Side-chain changes in a nanobody against a Brevibacillus YtkA-like protein

The target was a YtkA-like domain-containing protein from Brevibacillus: MPKQQMKWLGWLGAIFLLLAVTGCGGSDKKAGNIELQATQDGYQAKLEIKPGIAGVNTYTVTITNDQAQAESGQGAVLHFEMPSMDTHGKSEKELKKKKEASWQESGPHIMMPGEWQSTLEWKDDQGKDHTFLYNYEIKE

The starting nanobody, numbered sequentially rather than by an antibody scheme, was: QLQLVESGGGLVQAGGSMRLSCAASRNIELMEVGWHRQAPGKQRELVAKIMLEYPEYADSVKGRFTISRDNTKNTVYLQMNSLKVEDTAVYYCAAFDFNAAKDYWGQGTQVTVSS

In silico complex, binder last:
Amino acid sequence: MPKQQMKWLGWLGAIFLLLAVTGCGGSDKKAGNIELQATQDGYQAKLEIKPGIAGVNTYTVTITNDQAQAESGQGAVLHFEMPSMDTHGKSEKELKKKKEASWQESGPHIMMPGEWQSTLEWKDDQGKDHTFLYNYEIKE
Amino acid sequence: QLQLVESGGGLVQAGGSMRLSCAASRNIELMEVGWHRQAPGKQRELVAKIMLEYPEYADSVKGRFTISRDNTKNTVYLQMNSLKVEDTAVYYCAAFDFNAAKDYWGQGTQVTVSS
Repeated sequence: MPKQQMKWLGWLGAIFLLLAVTGCGGSDKKAGNIELQATQDGYQAKLEIKPGIAGVNTYTVTITNDQAQAESGQGAVLHFEMPSMDTHGKSEKELKKKKEASWQESGPHIMMPGEWQSTLEWKDDQGKDHTFLYNYEIKE
Repeated sequence: QLQLVESGGGLVQAGGSMRLSCAASRNIELMEVGWHRQAPGKQRELVAKIMLEYPEYADSVKGRFTISRDNTKNTVYLQMNSLKVEDTAVYYCAAFDFNAAKDYWGQGTQVTVSS
């Protein structure tokens, strides 16, 4: 229920409106921070892409288990591709463990505007592999 | 706009090694760059490509060929080891510019592997 009375949903709505405003200003930096969620195997993996542009972004991943507890894991690799591009634009970045239970790296892996798909390959604390899928759009 | 010039091809005996170079006329760091080859009577096929620091290889060359690049020299390399007669082809350097959505190709260099 997307009521404005739910503070959490209201905060997400406000963040979304803020991103839209910064993207509309003409001389804006096109700040469009992207926050994505995916659920697999009882884990929820949040992917943040900042500032959410075609160009250099910082990618941050945090994973929580089904008890809402953060879990670091043993490794994380983030894959990038454009579904509309058959043979170009595929890349990946091995993420580095930064703070407790977060994974981060930066780079220009999102090379152009359009529809993007990312796949997170994450190895949990027991060494088991999990895969999370994200679909998103990078605006011009 | 972008010129690509291959060098390093020639004749080599099976089991030997050869390194190809591709000099670009401007910065290619943010391009997807690579090598294709065309044997007589066959279609051109991907050999290897690299986007940023992540290479991809055709199954037929995996473990024998290594793609690399030196962005300070705008140059792409293909190290070919354990060469086979089946590797005989014209090798083309290619670059895809995401901003222009355009492919650029070199003129090719002949690699001939003799038994």

All structures and effects on binding were computed rather than measured, and could be mistaken.

The first candidate carried Met51Asp/Glu53Asp in the binder's CDR2, and as a result predicted affinity fell sharply. Met51 had rested against target Met111, while Glu53 only grazed target Lys93. The variant could not be placed reliably on the target. Putting a carboxylate beside a methionine was a plausible cost, although the two changes were not separated.

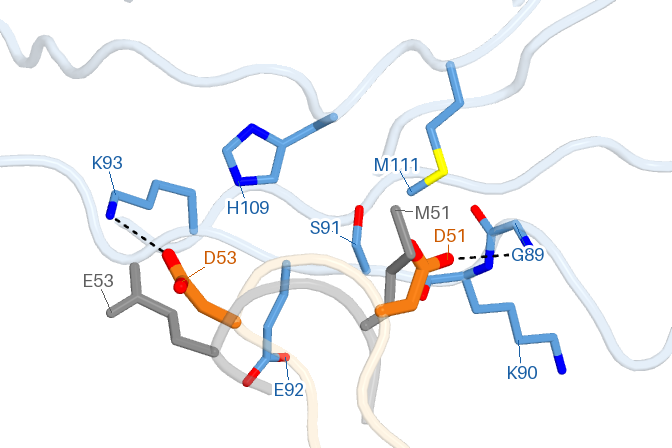
Met51Asp/Glu53Asp near target Lys93 and Met111, with old side chains in gray, new ones in orange and target residues in blue. Each close-up shows one of several predicted models, with close polar atoms joined by dashes; only those that persist from model to model count as bonds in the text.

In silico, Met51Tyr lowered affinity relative to the starting design. Tyrosine could in principle cover target Met111 as the methionine had, but no dependable binding mode emerged. A rigid ring may have been harder to accommodate than a flexible chain in these particular surroundings.

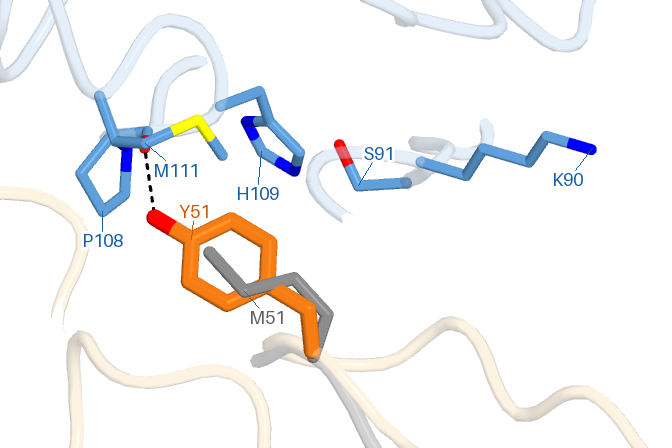
Met51Tyr beside target Pro108, His109 and Met111.

For Glu53Lys, the predicted consequence for complex formation was a loss. The glutamate had made only glancing contact with target Lys93, so reversing its charge may have turned a weak attraction into a repulsion. There was no trustworthy model of the new complex to check this against.

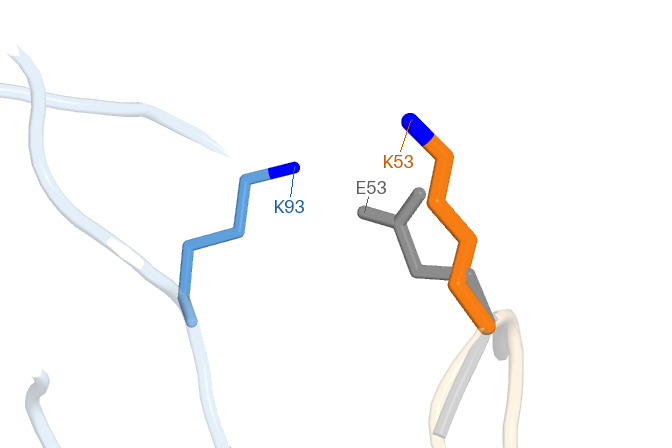
Glu53Lys laid onto the earlier design's pose, near target Lys93.

As a result of Glu56Met, also in CDR2, computed affinity decreased. Glu56 had been just within reach of target Lys90, and methionine gave up any charge attraction to it. The binder's placement became uncertain, which so marginal a contact did not readily explain.

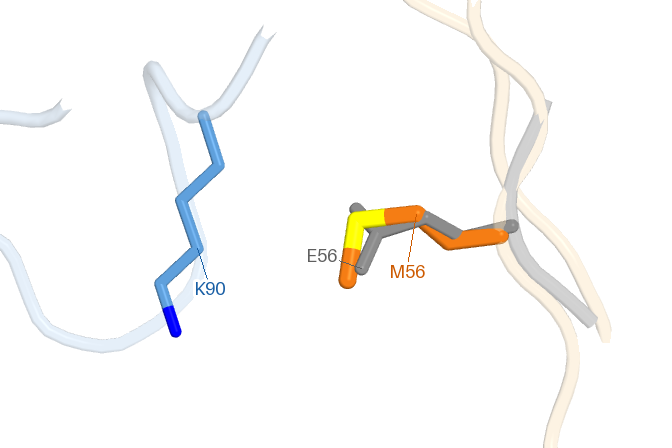
Glu56Met next to target Lys90.

In the model, Met51Phe/Leu52Gly greatly lowered affinity and left no convincing arrangement of the two proteins. Binder Met51 and Leu52 had together covered target Met111, Pro108 and His109. Glycine removed the leucine's packing surface and probably loosened the loop, while phenylalanine added a stiff ring next door. Either could have contributed.

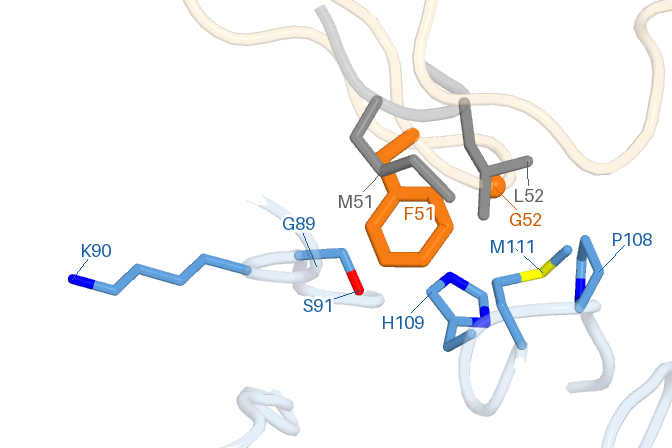
Met51Phe/Leu52Gly facing target Pro108, His109 and Met111.

The next candidate, still made from the starting design, was Tyr54Leu, and its predicted effect on complex formation was a gain. The tyrosine had lain against target Glu92 and Lys93, whereas leucine settled on Ser91 and Glu92. A smaller aliphatic side chain may have let CDR2 sit more comfortably along this strand. This became the best design so far.

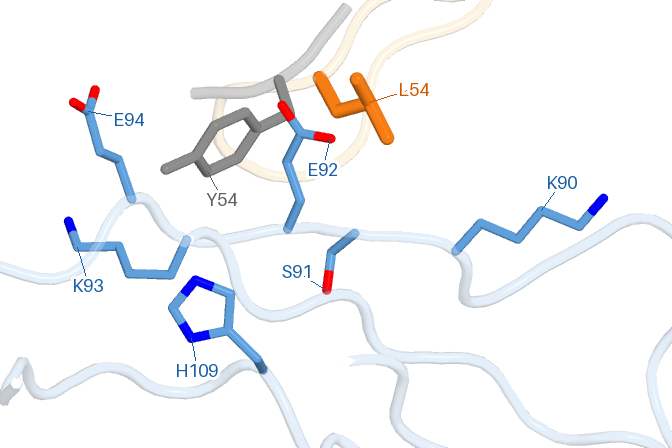
Tyr54Leu alongside target Ser91, Glu92 and Lys93.

With Met51Tyr/Glu56Tyr added to that design, predicted affinity increased. Tyr51 kept the contact with target Met111, and Tyr56 lay against target Lys90 and Ser91, where the glutamate had only brushed the lysine. Aromatic rings generally pair well with both methionine and the hydrocarbon stem of lysine. The binder also shifted, bringing its Leu46 onto target Thr87, its Lys49 onto Lys90 and its Glu53 onto Pro108. In exchange, binder Leu30 left target Pro108, Leu52 left His109 and Leu54 left Ser91.

Since Met51Tyr alone had been unfavorable, its effect seemed to depend on context, whether Leu54, Tyr56 or the new seating. Both tyrosines were carried forward in the best design so far.

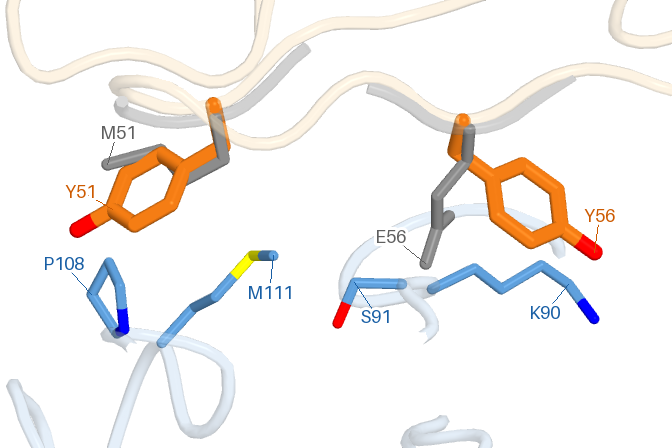
Met51Tyr/Glu56Tyr with target Lys90, Ser91, Pro108 and Met111, the old binder laid onto the new pose.

In silico, Lys49Asn raised affinity for the target. The binder's lysine had hydrogen-bonded to the backbone of target Thr87 while pressing against target Lys90. Asparagine preserved the hydrogen bond and withdrew from Lys90, and binder Tyr56 lost its contact with target Ser91. The likely benefit was keeping the polar link without holding two positive side chains together. Asn49 was kept in the new best design so far.

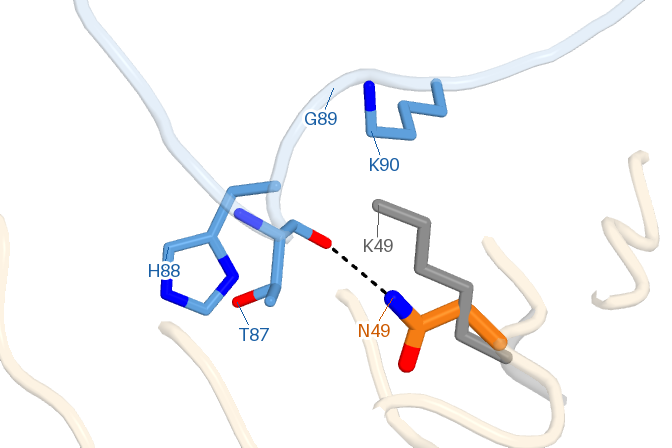
Lys49Asn by the target loop from Thr87 to Lys90.

For Phe96Thr, in CDR3, the predicted consequence was a large loss of binding. Phenylalanine had contacted both Met85 and His88 of the target. Threonine still touched His88 and even hydrogen-bonded to it, but did not reach Met85. Binder Phe98 also lost target Gly89, while Tyr56 regained Ser91. Apparently the new hydrogen bond could not repay the lost aromatic packing.

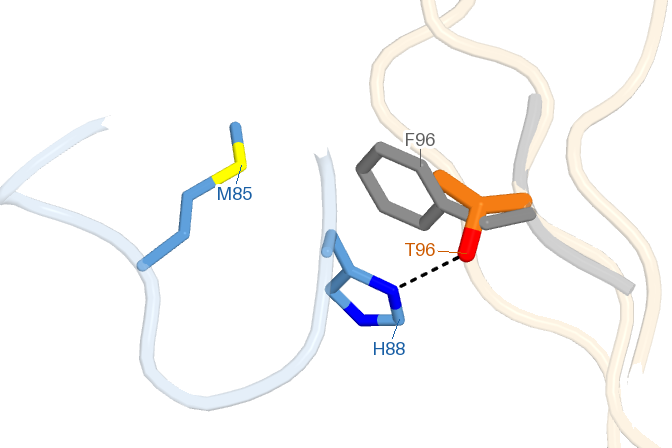
Phe96Thr with target Met85 and His88.

As a result of Phe96Leu, modelled affinity dropped steeply. The binder adopted a different orientation, with Leu96 against target Pro108, His109 and Met111 instead of Met85 and His88. Hydrophobic character alone therefore seemed insufficient to hold the original site, which may have needed the size and flat face of the phenyl ring.

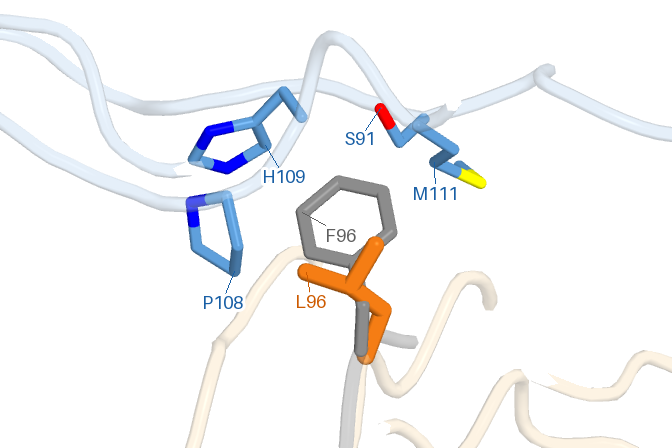
Phe96Leu with target Pro108, His109 and Met111, the old binder laid onto the new pose.

By computation, Tyr56Glu/Phe96Trp lowered affinity by a wide margin. Glu56 still met target Lys90, and Trp96 kept target His88 but not Met85. The binder shifted so that its framework residues His36 and Leu46 came off target Thr87, and Asn49 lost its hydrogen bond to that residue's backbone. The larger indole may have levered the binder away from this loop, though the simultaneous removal of Tyr56 prevented a firm assignment.

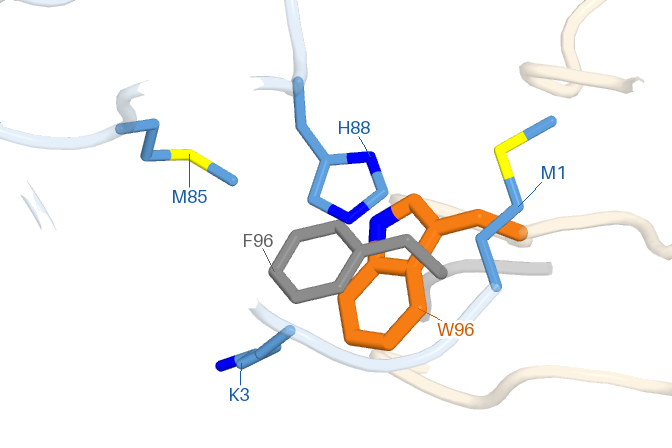
The Phe96Trp change near target Met85 and His88.

The next candidate was Glu53Trp, which made essentially no predicted difference to complex formation. Tryptophan leaned on target Pro108 as the glutamate had, and binder Tyr56 picked up target Ser91. With such different side chains performing alike, position 53 appeared undemanding in this orientation. The best design so far kept Glu53.

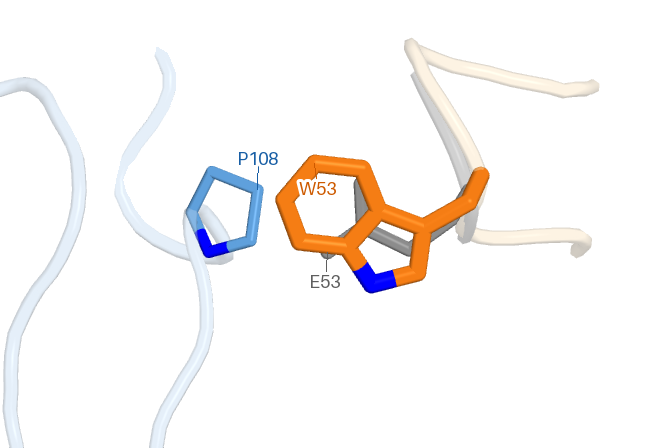
Glu53Trp beside target Pro108.

Following Leu54Gln/Phe96Asn, predicted affinity fell heavily, and no reliable complex was found. In the best design so far, Leu54 by now sat on target Pro108 and His109, while Phe96 covered Met85 and His88. Polar amides thus replaced nonpolar groups at two separate patches. The earlier changes at position 96 suggested that losing the phenylalanine could have sufficed, leaving the glutamine's share unknown.

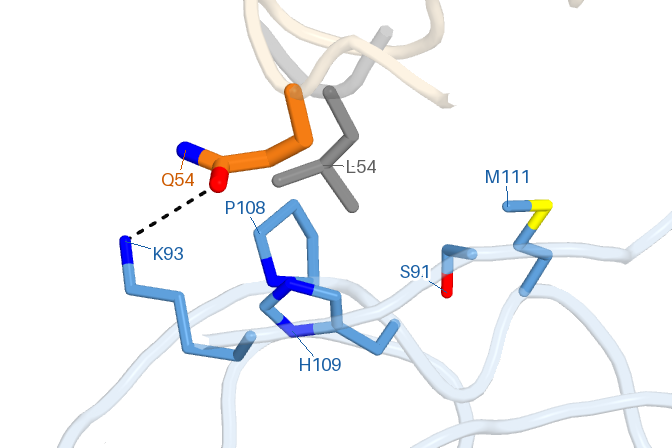
The Leu54Gln change near target Pro108, His109 and Met111.

In silico, Glu32Arg in CDR1 severely weakened binding. The glutamate had nestled against target His88 and hydrogen-bonded both to it and to the backbone of Gly89. Arginine is longer, oppositely charged and a hydrogen-bond donor rather than an acceptor, so it probably could not reproduce that arrangement. The variant had no well-defined position on the target.

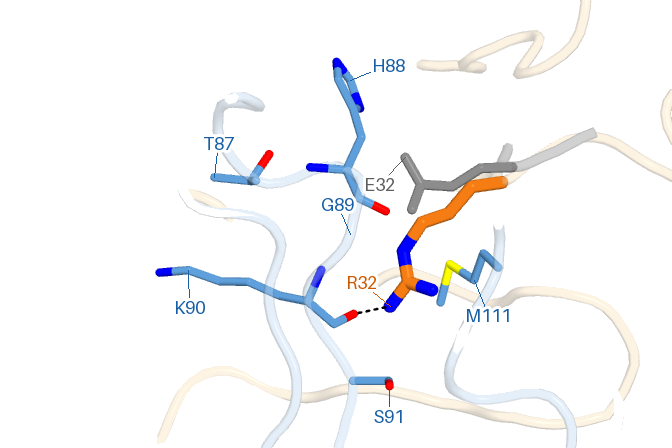
Glu32Arg facing target Thr87, His88, Gly89 and Lys90.

For Phe96Gln/Phe98His, the computed consequence for complex formation was a large loss. Gln96 retained target His88 but not Met85, and His98 touched only Met112, where Phe98 had also covered Gly89 and Met111. Binder Glu32 and Asp103 both lost their hydrogen bonds to target His88, and Leu46 came away from Thr87. New contacts from Glu32 to target Met111 and from Tyr56 to target Ser91 did not compensate. The phenylalanines, taken together, may have positioned the polar groups around His88 as well as covering the methionines.

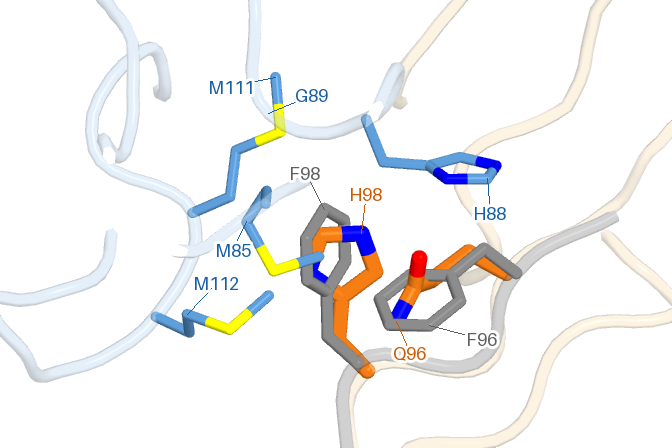
Phe96Gln/Phe98His among target Met85, His88, Gly89, Met111 and Met112.

As a result of Leu54Pro, predicted affinity decreased greatly. Leucine had covered target Pro108 and His109, and the proline variant could not be placed with any certainty. Proline has less reach and restricts the backbone, so it may have both thinned that contact and distorted CDR2.

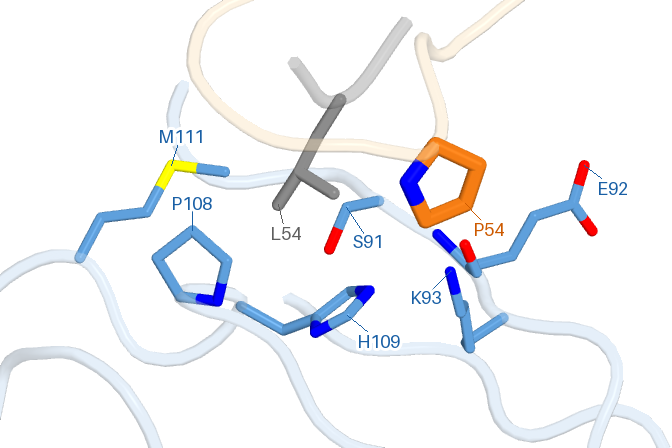
Leu54Pro laid onto the earlier design's pose, near target Ser91, Pro108 and His109.

The best design overall carried Lys49Asn/Met51Tyr/Tyr54Leu/Glu56Tyr, all in CDR2. It was predicted to bind far better than the starting nanobody, with a confidently modelled interface. Its sequence was: QLQLVESGGGLVQAGGSMRLSCAASRNIELMEVGWHRQAPGKQRELVANIYLELPYYADSVKGRFTISRDNTKNTVYLQMNSLKVEDTAVYYCAAFDFNAAKDYWGQGTQVTVSS

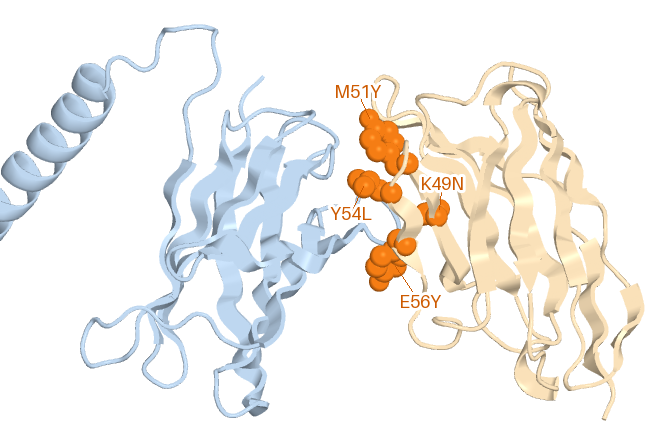
The whole final complex, with the target in pale blue, the binder in pale orange and the side chains that differ from the start as orange spheres.

The predictions favored a binder that combined hydrogen bonds to the target's His88 loop with nonpolar cover for the nearby methionines. Binder Glu32 and Asp103 supplied acidic partners for target His88, with Glu32 also reaching the Gly89 backbone. Phe96 covered target Met85 and His88, and Phe98 covered Gly89, Met111 and Met112. At target Thr87, which framework His36 and Leu46 also touched, a neutral Asn49 was preferred to lysine for the backbone hydrogen bond.

Elsewhere in CDR2, the predictions favored leucine at 54, which ended up on target Pro108 and His109, with Leu52 also on Pro108. Tyrosines at 51 and 56, introduced together, met target Met111 and Lys90. Position 53 accepted glutamate or tryptophan, and framework Lys62 formed a salt bridge with target Glu92 whose importance was never tested.

The clearest things to avoid were arginine at 32, proline at 54 and replacement of Phe96, since every candidate lacking that phenylalanine was predicted to bind much more weakly. Lysine at 53, methionine at 56 and the paired changes that put aspartate at 51 or glycine at 52 were also disfavored, though only tried on the starting design. Background mattered here: Tyr51 was a predicted liability alone, yet belonged in the best design once its neighbors had changed.